The target was trans-2,3-dihydro-3-hydroxyanthranilate isomerase.

Target sequence: MATLSYRIVNVFTRGGTLTGNPLCVFEDGRGLDETAMQALARQMNLSETTFILPSDRATARVRIFTPSYEMPFAGHPTLGTAHVVRELLSAGDAVTLEMKAGVIPVAAKGDRWTLQANRPSWREVSESRAELAQMLGLVSGDLVERPLWVNAGKEQLAVPVASADAVRRAAPQADAFRRLKSVDGQSMAYVFADNGDARDSVTARFFFPNGAAILEDPATGSACANLGGWFCAMQPGVDLVREVQQGDEIHRPSTLYLAVRGGEVTVGGDVIALARGTLAL

Starting binder sequence: MSEEFEELLEEMLEKVEEAENFEEFFEVYFEYMEKARELALNSDDPDADDNQFDFLLEGMVAMIRFAERILREHGDDDDDDEGYFFYYFWV

Backbone model:
């Protein structure tokens, strides 16, 4: 009988303990095979579950699972797991995590963790303004500027809209939305409004397919990184920061901290520990 | 970033230029992250924590640039180094 210690943390929080995107972190994955890790991730049924393991080349090794499959890298699981690793190993603010994708550096200032995106690239969208509006349940007048396919790690559609109200009204039309195709054949869109306020805030929503439904993610690091790439495209050579507000419409208010500096994109978020427990197998 | 941290960064970047693989890169990286931590701990500068954080961010930039260099120098025939791309997955 094995006893497993785990934590629940929230990542990309907005001040409250029950905000952001949740993560389960198993503190010691030694002795678990892949079948057990996958079954535990299914049992926990959060977006992701991670397992901390020893590493001889990084602060720790990490395996990341959705309820259905293992991922080579994921944004909020990396930040949340780094937070747990710092405490468990007394590791300081420069944490590195060995994953299938490579050794990932993560930097902390207090409880705000930051990672760097891949250098962004982008391409034009073939759909018309009217087509994009229709697939999102909006009117053509809601769309502004240039939507772009952006890749700062994973290609997704960046769709700028005129106001936070337009973001709140977005309602993906499942059949039309599913015809949207990235280079990888994925139908994923980040609908956002740059608020032009003193806080440099952005209101955003991320939509993706799951079965027949189009779902919404509470706080999406890859989409925030792609927003950074969109800013690089629209304002070449301009350094900027944004507070990206996401998840309000699904009652998981979240904040992502976006920075663009010298064409490099970083995404950060505040991590709050929520719970810890044990499982008997 | 203060002059002390900028000098430390320049020293790190010079050593990174000599690294031939990610193992050598991360050996330099860990060494210099520890030096930056000690510099901040021994400083009475009120901005020391911000300077250390800026140093950590520059280290992450150095890693991306190193990955790009290794891919360029090895071309498409070295699958081990081509697998060192960072990307995000989520549900």
């Amino acid at each position: 009988m094995a006893t497993l210690s785990y934590r629940i943390v929230n990542v990309f929080t907005r001040g409250g303990t029950l905000t952001g995107n949740p993560l389960c972190v198993f503190e010691d994955g030694r002795g678990l095979d892949e079948t057990a890790m996958q079954a535990l991730a299914r049992q926990m049924n959060l977006s992701e579950t991670t397992f901390i393991l020893p590493s001889d080349r990084a602060t720790a090794r990490v395996r990341i699972f959705t309820p259905s499959y293992e991922m080579p890298f994921a944004g909020h699981p990396t930040l949340g797991t780094a937070h747990v690793v710092r405490e468990l190993l007394s590791a300081g603010d420069a944490v590195t995590l060995e994953m299938k994708a490579g050794v990932i550096p993560v930097a902390a200032k207090g409880d705000r963790w930051t990672l760097q995106a891949n250098r962004p690239s982008w391409r034009e969208v073939s759909e018309s303004r009217a087509e994009l509006a229709q697939m999102l349940g909006l009117v053509s007048g809601d769309l502004v500027e240039r939507p772009l396919w952006v890749n700062a790690g994973k290609e997704q559609l960046a769709v700028p809209v005129a106001s936070a109200d337009a973001v709140r009204r977005a309602a993906p039309q499942a059949d039309a939305f599913r015809r949207l195709k990235s280079v990888d054949g994925q139908s994923m869109a980040y609908v956002f409004a740059d608020n032009g306020d003193a806080r440099d805030s952005v209101t955003a929503r991320f939509f993706f397919p799951n079965g027949a439904a189009i779902l919404e993610d509470p706080a999406t690091g890859s989409a925030c990184a792609n927003l950074g790439g969109w800013f690089c495209a629209m304002q070449p050579g301009v350094d900027l920061v944004r507070e990206v507000q996401q998840g309000d419409e699904i009652h998981r208010p979240s904040t992502l901290y976006l920075a663009v500096r010298g064409g490099e994109v970083t995404v950060g978020g505040d991590v709050i520990a929520l719970a810890r427990g044990t499982l008997a197998l | 970033m203060s002059e002390e941290f900028e000098e430390l960064l320049e020293e790190m970047l010079e050593k990174v230029e000599e690294a031939e693989n990610f193992e050598e890169f991360f050996e330099v990286y860990f060494e210099y992250m520890e030096k930056a931590r000690e510099l901040a701990l021994n400083s009475d500068d009120p901005d020391a924590d911000d300077n250390q954080f800026d140093f950590l961010l520059e280290g992450m930039v150095a890693m991306i640039r190193f990955a790009e260099r290794i891919l360029r120098e090895h071309g498409d025939d070295d699958d081990d180094d081509e697998g060192y791309f960072f990307y995000y997955f989520w549900v």

All structures and outcomes described here were computed rather than measured.

## Variant 1: positions 68 and 86

The binder was mutated from E to Q at position 68, in helix 3, and from F to Y at loop position 86. Predicted affinity fell, so the starting design remained the baseline.

E68 had formed a salt bridge with target R119, which the neutral Q68 only grazed. Both F86 and Y86 rested against target I104, and binder F89 gained a contact with target L115. The lost charge pair was a plausible cause, although the mutations were not tested separately.

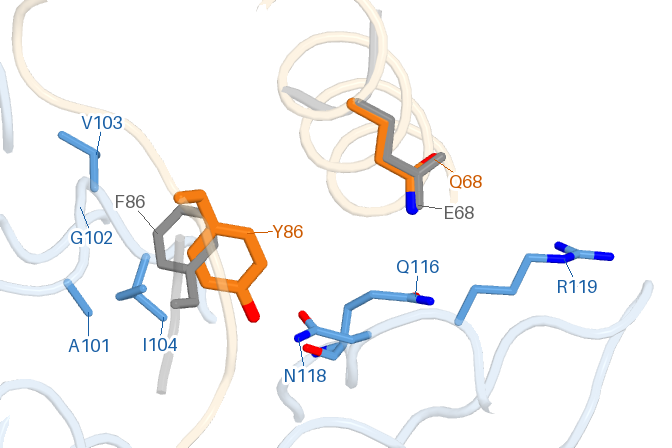
E to Q at position 68 and F to Y at position 86, with old side chains gray, new ones orange and target residues, including I104 and R119, blue. Here and below, any dashes link polar atoms that lie close in one sampled model; only those that persist from model to model count as bonds in the text.

## Variant 2: positions 57 and 89

L to F at position 57, in helix 3, came with F to T at loop position 89. This variant was expected to be a far weaker binder and was discarded.

L57 had sat against target T114, while F89 had only skimmed target F73 and K154. The variant could not be placed reliably on the target. Crowding at 57 or loss of the ring at 89 might have been responsible.

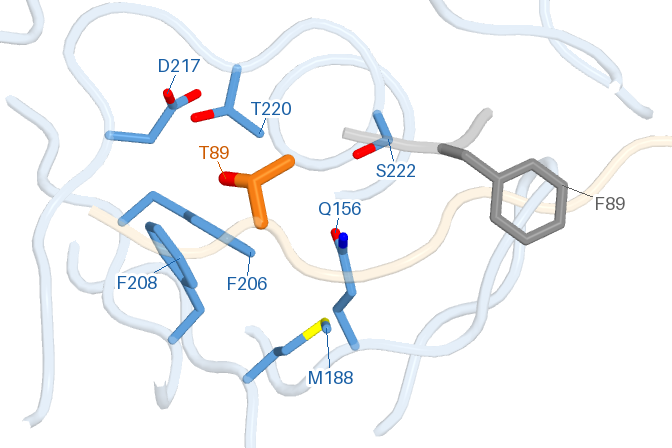
F to T at position 89, overlaid on the baseline pose, with target F206, F208 and S222.

## Variant 3: position 86

F to M at position 86 left predicted affinity about the same, and the baseline was kept.

Packing against target I104 gave way to a backbone hydrogen bond with target N118, suggesting that this loop position did not need an aromatic ring.

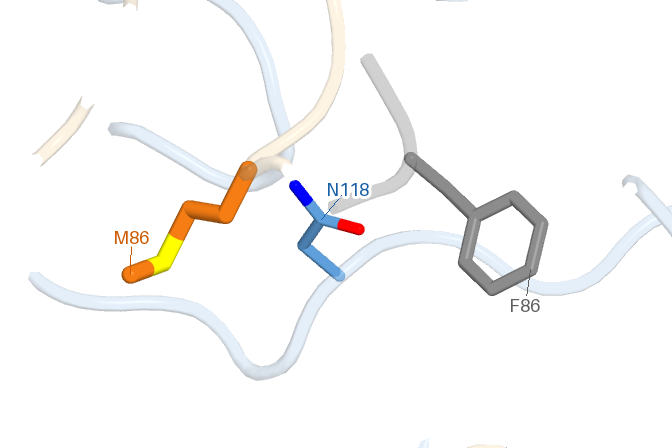
F to M at position 86, with target N118.

## Variant 4: position 29

With Y to I at position 29, in helix 2, predicted affinity fell sharply. Y29 was retained.

Its ring had lain against target T96 and P105, whereas the variant yielded no dependable binding arrangement. The shorter, branched isoleucine probably could not cover the same surface.

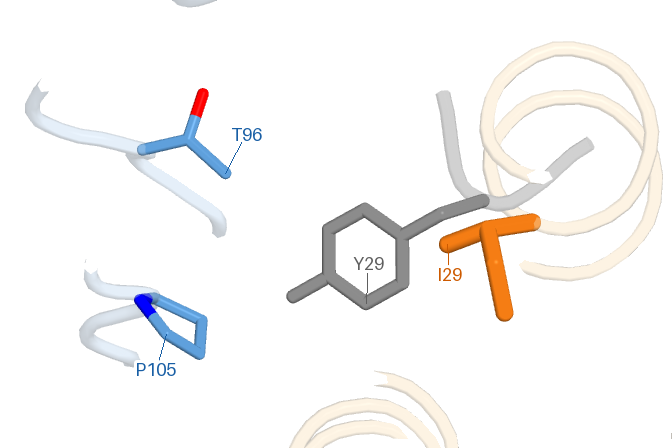
Y to I at position 29, with target T96 and P105.

## Variant 5: position 88

Y to L at loop position 88 made no appreciable difference to predicted affinity and was not adopted.

Y88 had only brushed target F73 and G153. L88 packed against target F73, A117 and N118, and binder W90 reached target G75. Added contacts alone were therefore no guarantee of a better prediction.

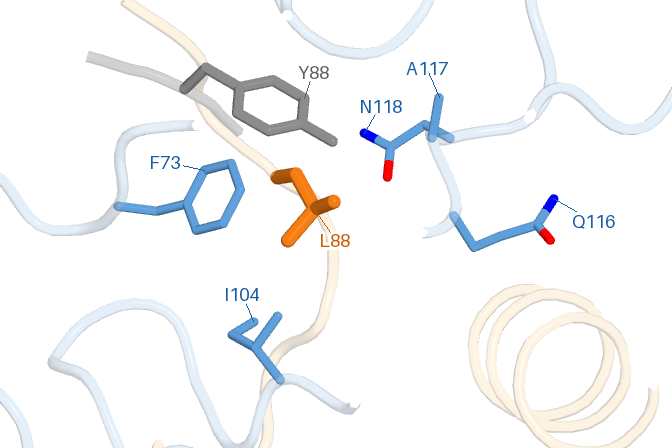
Y to L at position 88, with target F73, A117 and N118.

## Variant 6: position 33

M to F at position 33, in helix 2, was expected to give a weaker binder, so methionine stayed.

Both side chains met target A94, leaving the decline unexplained by contacts. A rigid ring may have fitted less comfortably than flexible methionine.

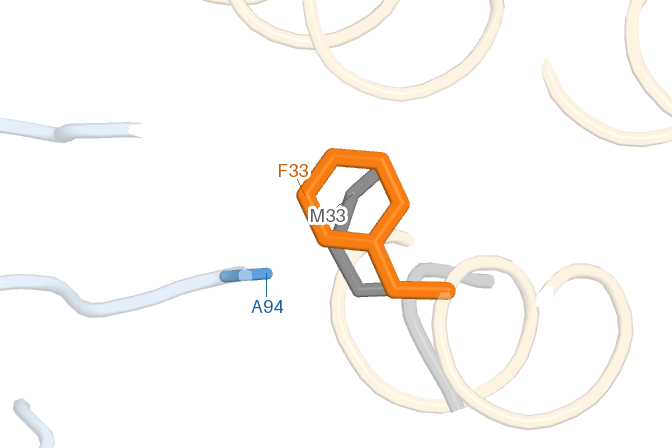
M to F at position 33, with target A94.

## Variant 7: position 91

After V to S at position 91, the binder's last residue, predicted affinity held roughly steady and the baseline stood.

V91 had made only glancing contact with target E48, Y69 and D217, and S91 had no consistent partner. There was apparently little to lose.

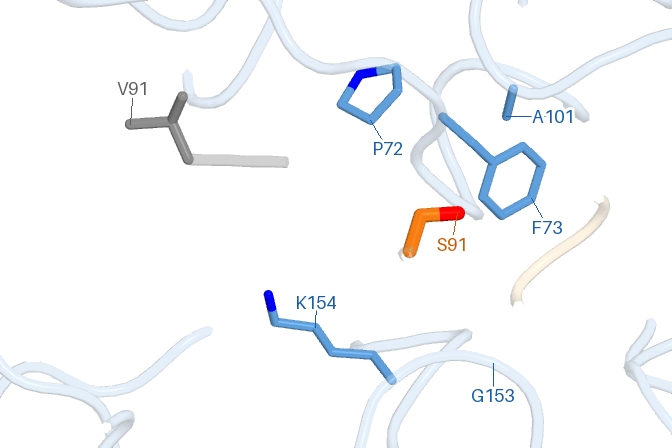
V to S at position 91, with target P72, F73 and K154.

## Variant 8: position 64

I to R at position 64, in helix 3, raised predicted affinity. This variant became the baseline.

I64 had packed against target Q116. R64 instead lay along target R119 and formed a salt bridge with target E264. Arginine combines a long stem for packing with a positive tip, and these interactions apparently outweighed the nearby positive charge of R119.

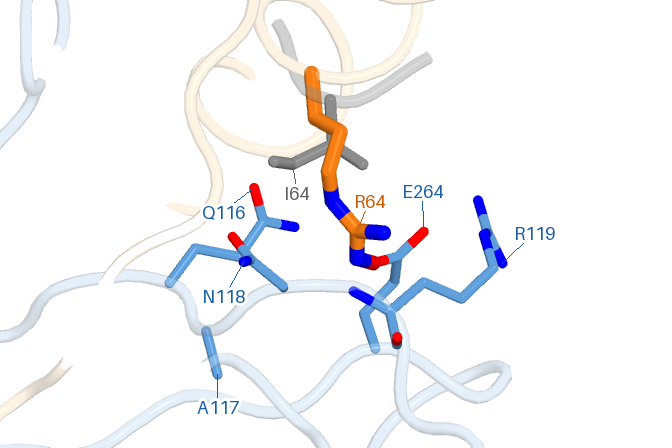
I to R at position 64, with target Q116, R119 and E264.

## Variant 9: positions 82 and 85

Two loop mutations were combined, E to Q at position 82 and F to I at position 85. Predicted affinity stayed close to that of the new baseline, and neither was kept.

E82 had grazed target R57, while Q82 found no lasting contact. F85 had rested on target A101, while I85 only skimmed A101 and G102. Neither position seemed to contribute much, though opposing effects could have cancelled.

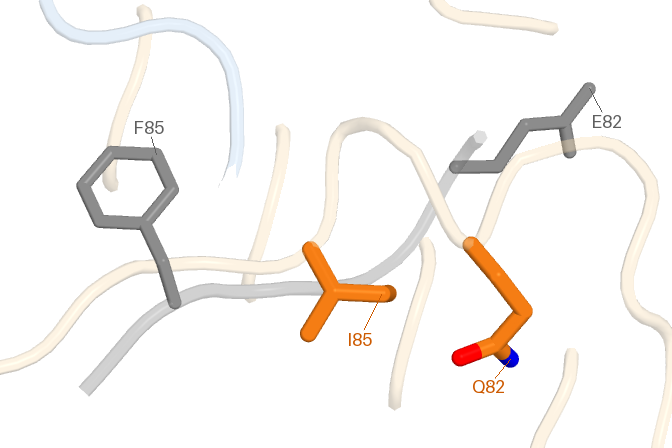
E to Q at position 82 and F to I at position 85, with no target residue near enough to be drawn.

## Variant 10: positions 86 and 88

F to E at position 86 was paired with Y to L at position 88. The variant was expected to bind about as well as the baseline, which remained in place.

Position 86 made marginal contact with target N118 before and after. Position 88 exchanged faint contacts with target F73 and G153 for a backbone hydrogen bond to N118. The loop again appeared tolerant of quite different side chains.

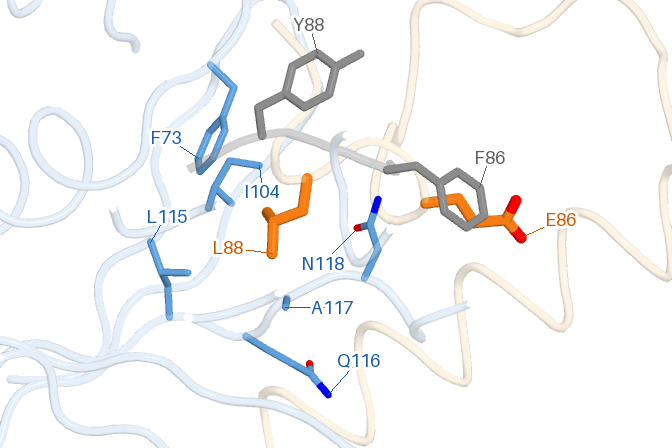
F to E at position 86 and Y to L at position 88, with target F73, I104 and N118.

## Variant 11: position 53

F to D at position 53, in helix 3, caused a large fall in predicted affinity and was rejected.

F53 had covered target strand residues A107, A108 and K109. D53 formed a salt bridge with K109, but the binder shifted. Binder F26 moved from target V103 to A94 and V95, and binder F22 met target T96. Binder F30 and M33 lost their respective contacts with target T96 and A94. A charge pair apparently could not replace the ring's broad nonpolar packing.

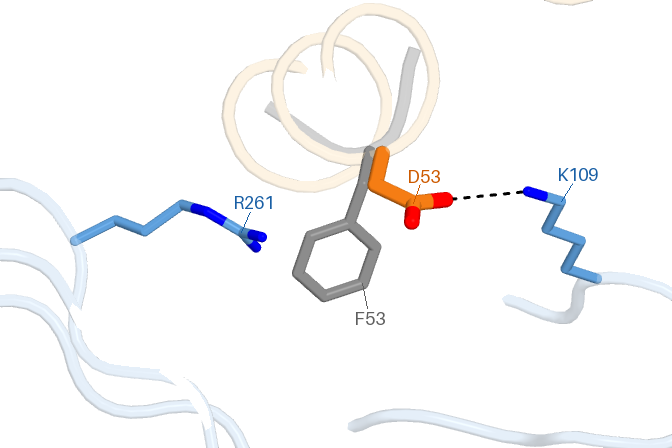
F to D at position 53, with target K109 and R261.

## Variant 12: position 91

V to Q at position 91 left predicted affinity essentially unchanged and was not carried forward.

The longer glutamine packed against target E48, which valine had hardly reached, and binder W90 gained a contact with target V267. As with serine, the identity of the last residue seemed to matter little.

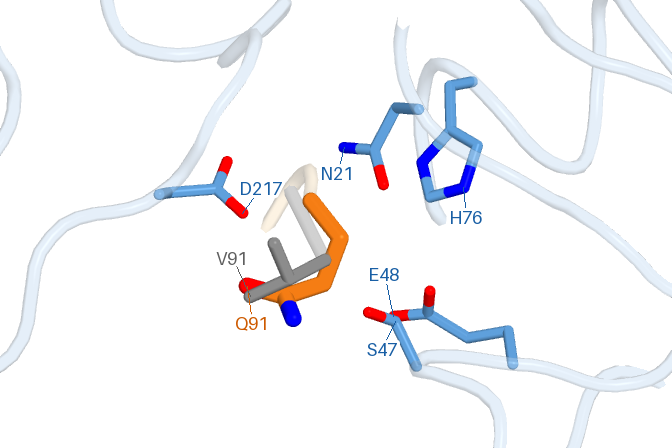
V to Q at position 91, with target S47, E48 and D217.

## Variant 13: position 26

F to M at position 26, in helix 2, was expected to make a stronger binder. M26 joined R64 in the baseline.

F26 had packed against target V103, whereas M26 only brushed target R57 and T96. Binder F22 now settled against target R57 and V103, while binder F30 lost target T96. Removing one ring may have let a neighbouring ring fit better, making the benefit indirect.

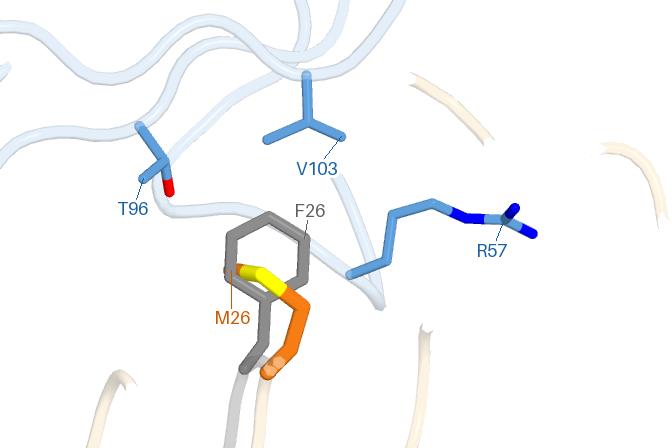
F to M at position 26, with target R57, T96 and V103.

## Variant 14: positions 56 and 85

L to M at position 56, in helix 3, came with F to N at loop position 85. Predicted affinity rose, and both entered the baseline.

M56 kept leucine's contacts with target D93, A94 and A107. F85 had grazed target A101, G102 and V103, and N85 grazed the first two. Binder F22 lost its packing against target R57. These contacts did not explain the gain, and neither mutation could be credited alone.

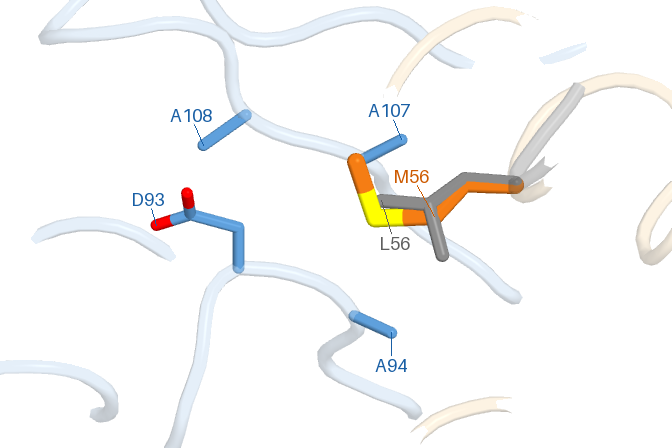
L to M at position 56, with target D93, A94, A107 and A108.

## Variant 15: position 64

With R to M at position 64, predicted affinity fell, so the baseline kept arginine.

R64 had packed against target Q116 and R119, hydrogen-bonded to Q116 and paired with target E264. M64 packed only against target N118, and binder F53 lost its contact with target T114. Since both isoleucine and methionine fared worse, arginine's charged, hydrogen-bonding tip probably mattered.

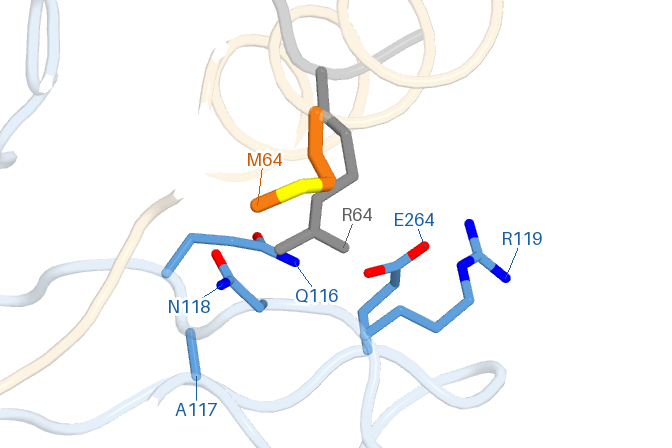
R to M at position 64, with target Q116, N118, R119 and E264.

## The final design

The best design was variant 14, which carried F to M at position 26, L to M at position 56, I to R at position 64 and F to N at position 85. It was expected to be a far stronger binder than the starting design, and its interface was predicted with confidence.

Final binder sequence: MSEEFEELLEEMLEKVEEAENFEEFMEVYFEYMEKARELALNSDDPDADDNQFDFMLEGMVAMRRFAERILREHGDDDDDDEGYNFYYFWV

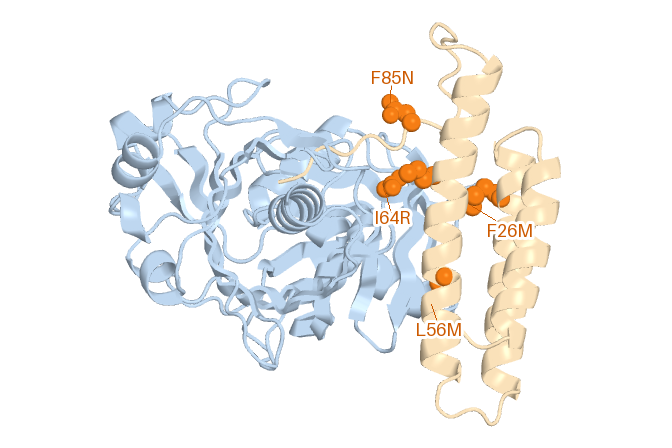
The final complex, with the target pale blue, the binder pale orange and side chains that differ from the start as orange spheres.

## What the predictions favored

The predictions favored nonpolar packing of helices 2 and 3 against the target's strands. The clearest needs were the binder's aromatic Y29, against target T96, and F53, across target A107 to K109 and T114. Methionine was preferred to phenylalanine at binder positions 26 and 33. M56 and N85 were favored as a pair. Binder M60, V61 and M63 added packing but were never varied.

Among polar contacts, the best supported was arginine at position 64, reaching target Q116 and E264. Binder E68, paired with target R119, also seemed worth keeping. Salt bridges from binder D50 to target K109 and from binder E58 to target R261 went untested.

The binder's terminal loop tolerated several mutations at positions 82, 85, 86, 88 and 91. Its W90, never mutated, finished nestled among target residues including F73, L115 and S222.

The predictions argued against isoleucine at 29, aspartate at 53, nonpolar residues at 64, and the combinations F57 with T89 and Q68 with Y86. Overall, they favored keeping the aromatic anchors and adding charge where it reached a partner without sacrificing packing.